Tuning a minibinder against the cyclin-dependent kinases regulatory subunit

The starting design is a 92-residue minibinder that lays a face of beta strands across the strands and neighbouring loops of its target, the cyclin-dependent kinases regulatory subunit. Nothing here is measured: every structure and every outcome is a computer prediction.

Target sequence: MSRQPRLLSSSERARLEEFQEAIHYSTRYSDDTFEYRHVMLPKNMLKAIPRDYFNSETGTLRILLEEEWRGLGITQSLGWEHYETHAPEPHILLFKRNK

Starting design: QNYPLLSQKEVIKILEDLSKEKIEVEDVDGKGFLEVDLGKMKDDIPKAMLSHQTKNIAHITIYHGGYSYILSFRRQKDGSWKLVHALRLLIN

A model of the two together, with the target as the first chain:
């Protein structure tokens, strides 16, 4: 059974808009199958993200569905998948895409 | 998972080999690139962390000088690991 996205309310989106221009998109790297990218959220942005976007046991962001991370303001082309969190730096999202 | 994770000794060996040359690092906070000499981080190499691994990609994190360095390696056919991406960001 596929998970349903937790969509942001209008007020939640409004609180996040100030951070959009500060989101950093790394250059890409690859293996034989996938290309990869790190997306770094500004640290203060985490305070504005709803608590249910976090894994309460680790305190890091959970794996987000496309509609969820697009709702945060992450803008990237089709095919990117959030596949891992970077535990040491909880504001970093790891993305992959088929080549 | 169907592949062995890198041991701490293997992580250290990879970084020691890498320390023989300068590497290009994407500076998130400076919004550009710089050359970094891991040889100047010798005391931090034993503390490095395997922060993520798939079959063909490994991420190794080093803390140094108030920065987190995230080094991404691609597995080669001969079993060695080649640096394919490096970035750094301020811890605070």
């Amino acid at each position: 059974m596929s998970r349903q996205p937790r969509l942001l309310s209008s007020s939640e989106r409004a609180r996040l808009e100030e951070f959009q221009e500060a989101i950093h998109y790394s250059t890409r790297y690859s293996d034989d199958t996938f290309e990869y990218r790190h997306v770094m959220l500004p640290k203060n942005m985490l305070k504005a993200i709803p608590r249910d976007y976090f894994n309460s046991e680790t305190g890091t962001l959970r794996i987000l569905l496309e509609e969820e991370w697009r709702g945060l303001g992450i803008t990237q082309s089709l095919g990117w998948e959030h596949y891992e969190t970077h535990a040491p730096e909880p504001h970093i999202l790891l993305f992959k895409r088929n080549k | 998972q169907n592949y062995p994770l890198l041991s701490q000794k293997e992580v250290i060996k990879i970084l020691e080999d890498l320390s023989k040359e300068k590497i290009e690092v994407e500076d998130v906070d400076g919004k550009g690139f710089l050359e970094v000499d891991l040889g100047k981080m010798k005391d931090d190499i034993p503390k490095a962390m395997l922060s993520h691994q798939t079959k063909n990609i490994a991420h190794i994190t080093i803390y140094h000088g108030g920065y987190s360095y995230i080094l991404s390696f691609r597995r080669q056919k001969d079993g060695s690991w080649k640096l394919v991406h490096a970035l750094r960001l301020l811890i605070n």

Binder E26 hydrogen-bonds to target H24 and T27, while binder I57, H59, S72, V84 and H85 gather around target Y29. Binder R74 forms a salt bridge with target D32, and binder L89 rests on target H91 and I92. Each candidate is made from, and compared with, the baseline, meaning the best design so far.

What does L90S do in the binder's sixth strand, where the leucine hydrogen-bonds to target K43 through its backbone? The mutation is predicted to be harmless, but it brings no gain and is not kept. Serine makes the same bond, probably because a main-chain contact asks little of the side chain.

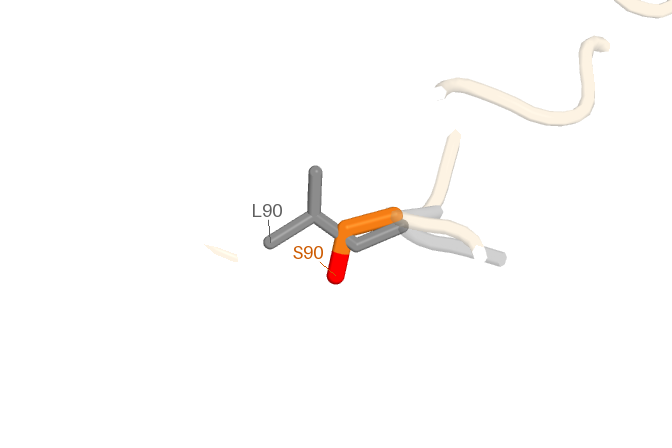
L90S is shown with the old side chain in gray and the new in orange; target residues, blue in other close-ups, are too distant to appear. Each close-up shows one of several predicted models, with close polar atoms joined by dashes; the text counts only contacts that most of the models share.

Binder H52, in the third strand, lies against target Y83, E84 and L94, so how does H52K fare? It is predicted to bind worse. Lysine forms a salt bridge with E84 but leaves Y83 and L94, and binder H59 shifts its packing from target L94 to Y29. The charge pair apparently cannot replace the fit of the ring.

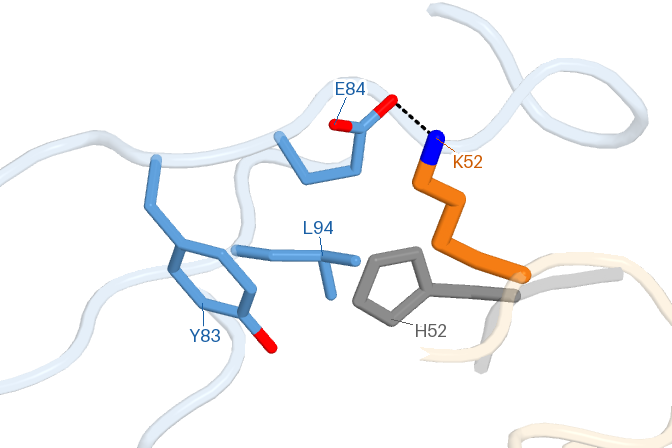
H52K is shown with target Y83, E84 and L94.

What about H59N, which replaces a fourth-strand histidine that hydrogen-bonds to target Y29 and touches target L94? Predicted binding is about the same, and the baseline stands. Asparagine only grazes target Y29, H38 and L94, which suggests that the histidine's contacts contribute little at this stage.

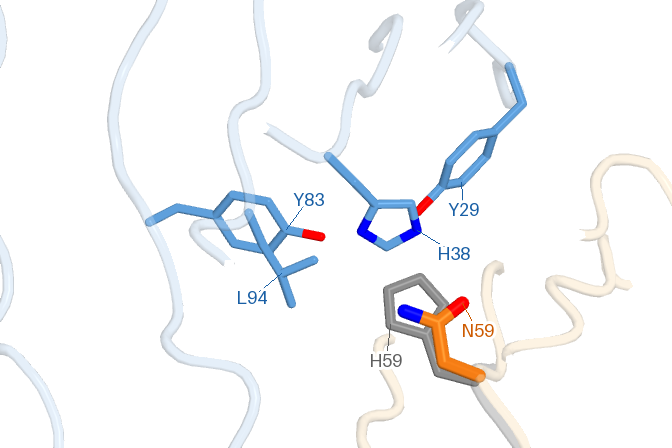
H59N is shown with target Y29, H38, Y83 and L94.

In the fifth strand, binder I70 rests on target H86; what follows from I70L? The result is a predicted gain, and this candidate becomes the baseline. Leucine keeps H86 and also reaches target H38, although binder H59 parts from target L94. Moving the branch point farther from the backbone probably lets the same hydrophobic bulk fit better against the histidine rings.

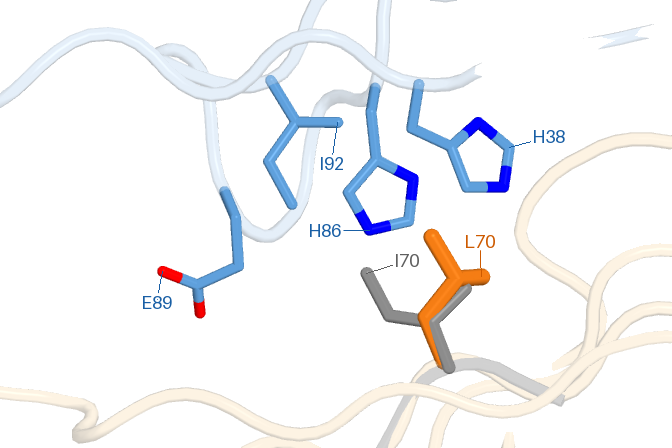
I70L is shown with target H38, H86, E89 and I92.

Does N92Q matter at the binder's C-terminus, where asparagine only brushes target K43? It is predicted to be neutral and is left behind. The longer glutamine settles against K43, and binder H59 adds packing with target Y29. A contact made by a presumably mobile chain end may be worth little.

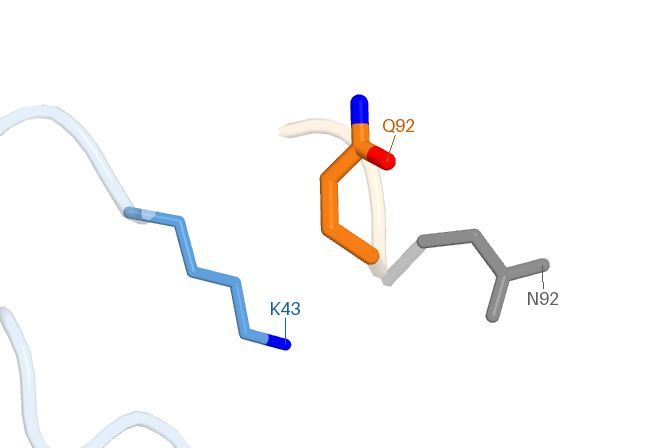
N92Q is shown with target K43.

How do E26P and H59F act together, given that first-strand E26 hydrogen-bonds to target H24 and T27 and touches S26, while binder H59 hydrogen-bonds to target Y29? The pair brings a large predicted loss, and the binder can no longer be placed reliably. Neither new side chain can make those bonds, and proline tends to disrupt strands, but the blame cannot be assigned to either mutation alone.

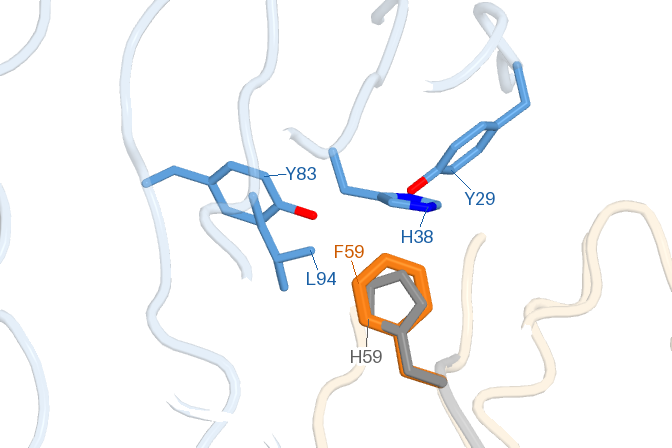
H59F is shown with target Y29, H38, Y83 and L94.

Binder Y63, in the fourth strand, skims target P88 and E89. Binder R74, in the fifth, touches target S30 and D31, bonds to the S30 backbone and pairs with D32. What comes of combining Y63R and R74K? This candidate is predicted to bind better, and both mutations join the baseline.

R63 hydrogen-bonds to the backbone of target P88 and forms a salt bridge with E89, while K74 keeps target D31 and D32 but releases S30. Around target Y29, binder S72 gains a hydrogen bond and binder I57 loses its packing. Facing each acidic loop with a positive charge is a plausible benefit, though neither mutation is tested alone.

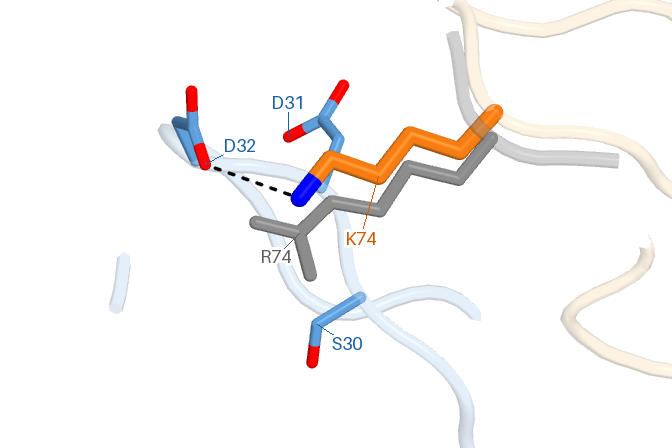
R74K is shown with target S30, D31 and D32.

With fifth-strand S72 now touching and hydrogen-bonding to target Y29, what is the effect of S72T? It is predicted to be very harmful, leaving no trustworthy model of the complex. Threonine retains the hydroxyl, so its extra methyl group may crowd the tyrosine or turn that hydroxyl away.

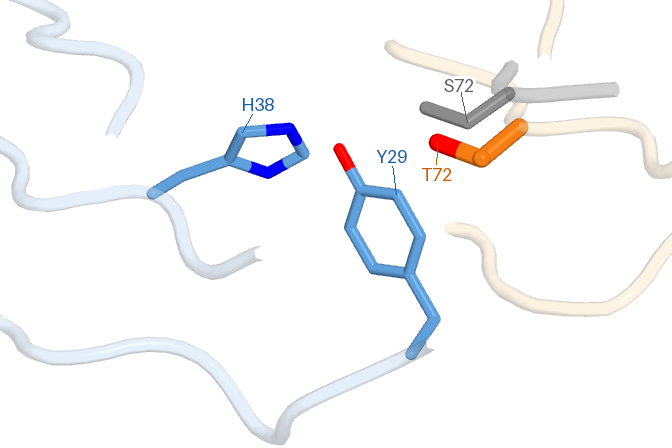
S72T is shown with target Y29 and H38.

Binder E26 lies against target S26 and hydrogen-bonds to the side chain and backbone of T27; how does E26D compare? The predicted loss is large, and the binder's position becomes uncertain. Aspartate has the same charge but is one carbon shorter, so reach is probably what this loop of the target requires.

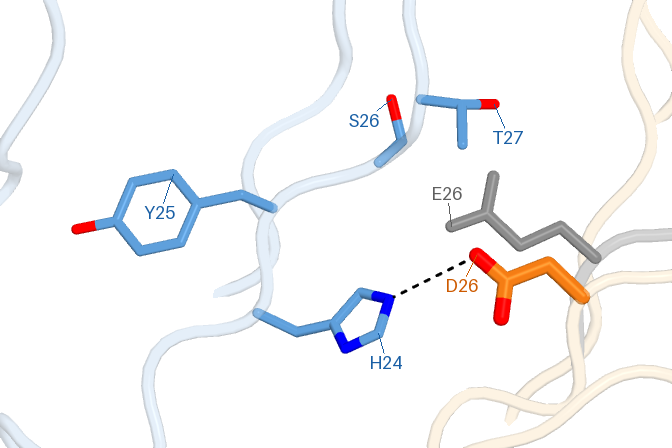
E26D is shown with target H24, Y25, S26 and T27.

What happens with F33R in the second strand, where phenylalanine has only a glancing contact with target T27? The candidate is predicted to bind far worse. Arginine is just as marginal at T27, while the bond from binder S72 to target Y29 and the packing of binder N92 against target K43 disappear. The contacts at position 33 do not explain this; phenylalanine may support the binder's own fold.

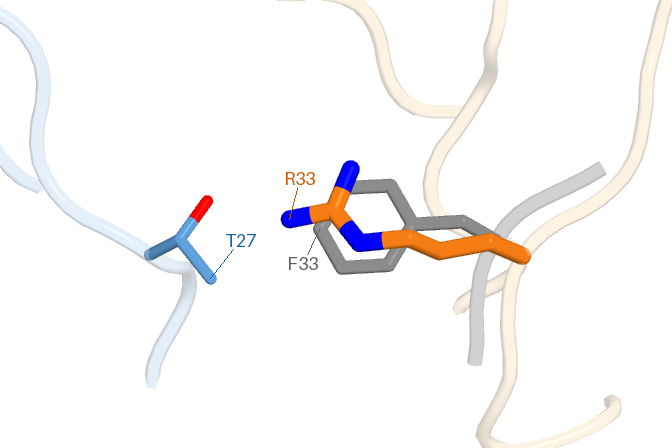
F33R is shown with target T27.

Binder L89, in the sixth strand, sits against target H91 and I92, so what does L89K bring? It brings a large predicted loss, with no dependable binding arrangement. A likely cause is the cost of drawing a charged group out of water and placing it beside the nonpolar I92.

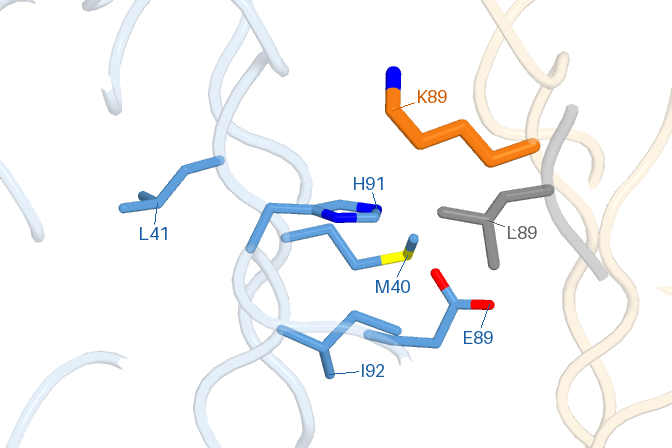
L89K is shown with target M40, L41, E89, H91 and I92.

How does I57F turn out, at a fourth-strand position that contacts target D31 and Y36? It is predicted to be strongly harmful, and the complex is too uncertain for its contacts to be read. Both side chains are hydrophobic, so the trouble may be shape, with the broad, rigid ring failing to fit where isoleucine does.

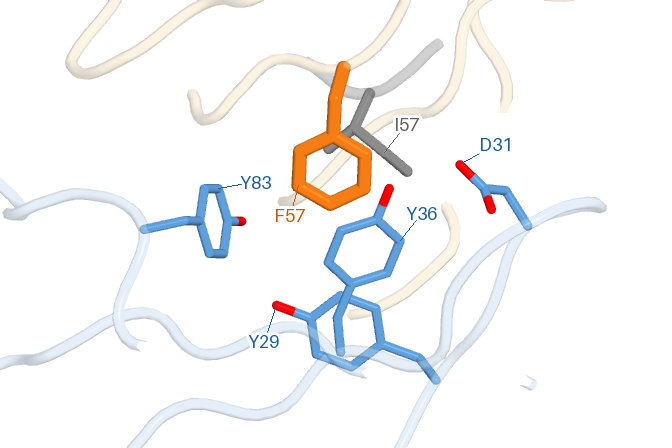
I57F is shown with target Y29, D31, Y36 and Y83.

What of K74Y, which replaces the lysine that touches target D31 and pairs with target D32? Predicted binding is far worse. Tyrosine still touches D31 but offers D32 a hydrogen bond in place of the salt bridge, and binder S72 loses its bond to target Y29. Since both arginine and lysine serve here, this acidic loop seems to favor a positive charge.

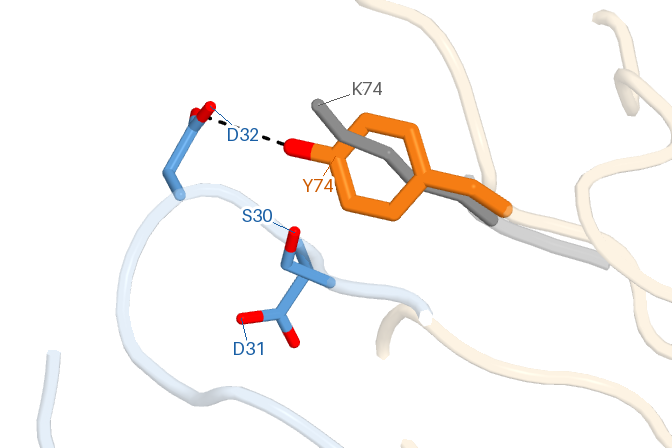
K74Y is shown with target S30, D31 and D32.

Back at the leucine that contacts target H91 and I92, how does L89R fare? The outcome is a large predicted loss. Arginine leaves I92, lies against H91 and hydrogen-bonds to it and to the backbone of target L41. Binder S51 and T61 gain bonds to target H86, but binder S72 loses its bond to target Y29 and binder N92 its packing with target K43. As with lysine, a long charged chain seems ill suited here, even with new hydrogen bonds.

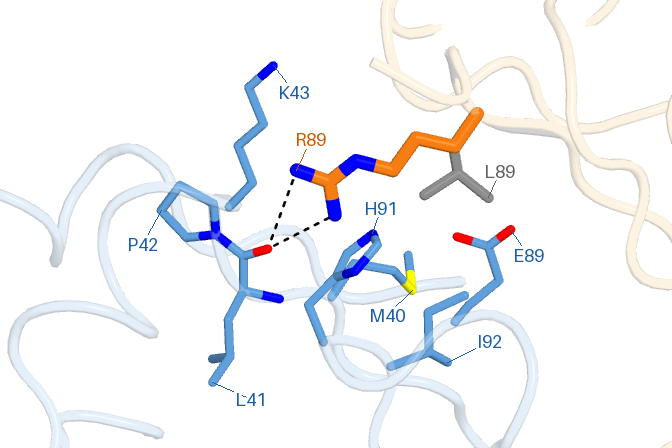
L89R is shown with target residues including L41, K43, H91 and I92.

Binder H85, in the sixth strand, hydrogen-bonds to target T27 and leans on Y29; what does H85F do? It is predicted to bind much worse. Phenylalanine contacts target S26, Y29 and H38 but cannot bond to T27. Binder T61 gains a bond to target H86, while binder S72 loses its bond to target Y29. Histidine's polar ring probably matters more than broader packing.

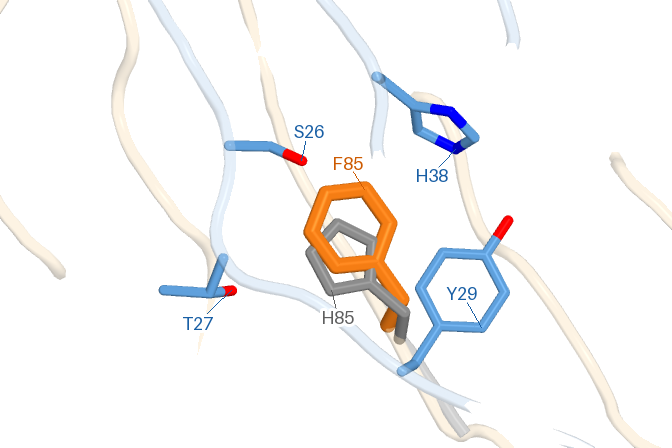
H85F is shown with target S26, T27, Y29 and H38.

What does L89V do to the same leucine beside target H91 and I92? It gives a large predicted gain and enters the baseline. Valine keeps I92 and lets go of H91; elsewhere, binder H52 gains a hydrogen bond to target E84, and binder N92 comes away from target K43. A compact, nonpolar residue that favors strands may let the binder seat better, which also fits the losses with lysine and arginine.

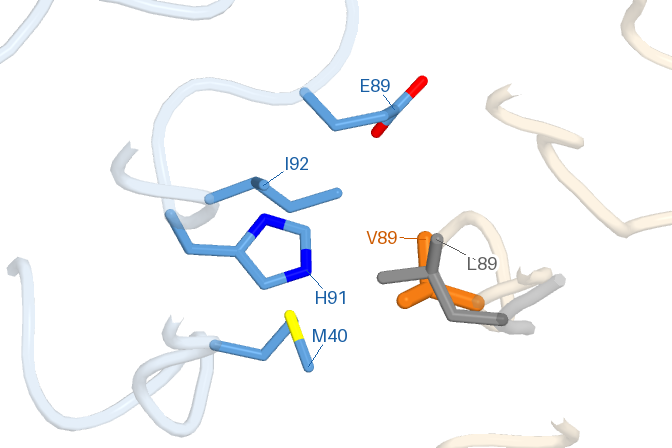
L89V is shown with target M40, E89, H91 and I92.

Binder L70 now nestles among target H38, H86 and I92, so what follows from L70K? The mutation is predicted to be very harmful, and no reliable placement emerges. Isoleucine and leucine both give workable models, suggesting that this enclosed spot needs a hydrophobic side chain and leaves lysine's charge without a partner.

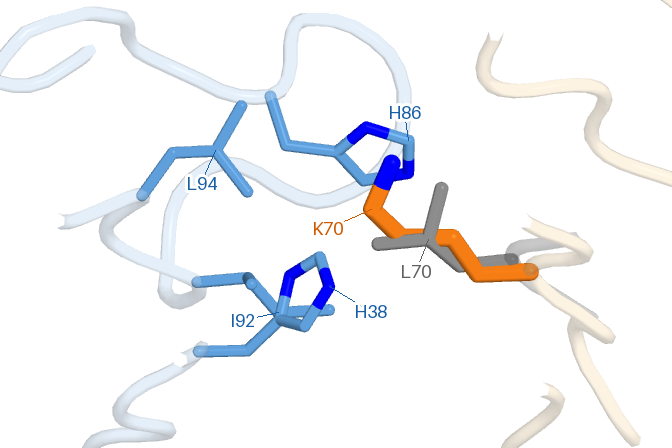
L70K is shown with target H38, H86, I92 and L94.

How does H52R compare with a histidine that touches target Y83 and E84 and now hydrogen-bonds to E84? It is predicted to bind worse. Arginine contacts E84 and forms a salt bridge with it, but loses Y83, just as lysine does. Both results point to the value of a ring that meets the tyrosine as well as the acid.

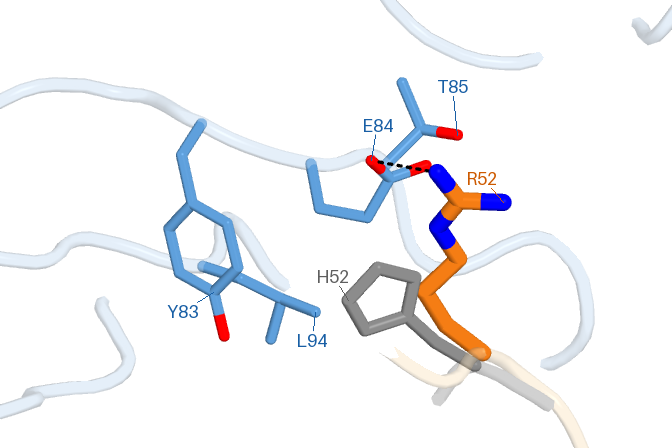
H52R is shown with target Y83, E84, T85 and L94.

Binder R63 bonds to the backbone of target P88 and pairs with E89, while binder L70 contacts target H38, H86 and I92. What happens when R63Y and L70I restore the starting residues? There is a large predicted loss, and the baseline stays. Y63 merely rests on P88, and I70 keeps only H86.

Binder H59 regains target L94, but binder H52 and S72 lose their bonds to target E84 and Y29, and binder V89 leaves target I92. The earlier gain from I70L suggests that position 70 contributes, though the share due to position 63 is not isolated.

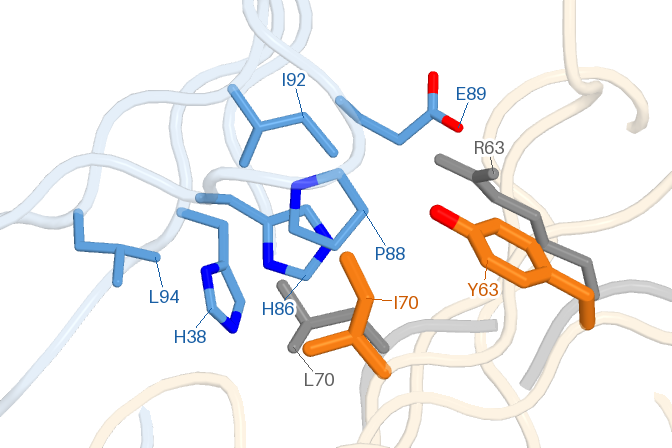
L70I and R63Y are shown with target H38, H86, P88, E89, I92 and L94.

The best design overall is the L89V candidate, which carries Y63R, I70L, R74K and L89V and is predicted to bind far better than the start, with a confidently modelled interface.

Final design: QNYPLLSQKEVIKILEDLSKEKIEVEDVDGKGFLEVDLGKMKDDIPKAMLSHQTKNIAHITIRHGGYSYLLSFKRQKDGSWKLVHALRVLIN

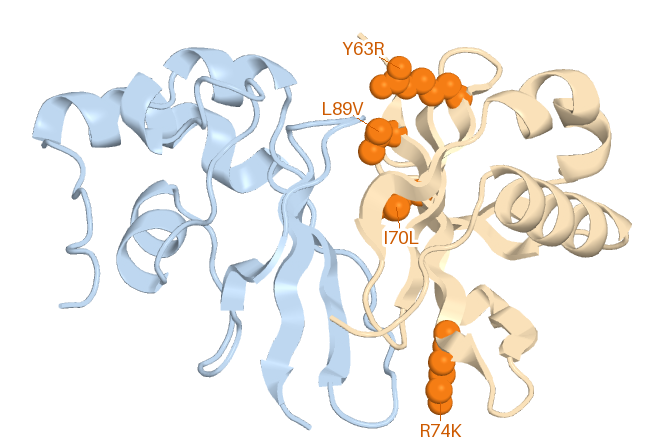
The final complex is shown with the target in pale blue, the binder in pale orange and the side chains that differ from the start as orange spheres.

Against this target, the predictions favor well-fitted hydrophobic residues flanked by specific polar contacts. Leucine suits binder position 70, against target H38, H86 and I92, and valine suits position 89, against target I92. A positive side chain is favored at binder position 74, facing target D32, and probably at 63, facing target E89. The preferred polar residues are a full-length glutamate at binder position 26 and histidine at 85 for target T27, a small serine at 72 for target Y29, and histidine at 52 for target Y83 and E84.

The predictions disfavor long positive side chains at binder positions 52, 70 and 89, extra bulk at 57 and 72, a shorter acid at 26, tyrosine at 74, a nonpolar ring at 85 and arginine in place of F33. Binder positions 59, 90 and 92 accept the single polar substitutions tried, without predicted benefit. An added salt bridge or hydrogen bond is no assurance of a predicted gain when it displaces a side chain that already fits.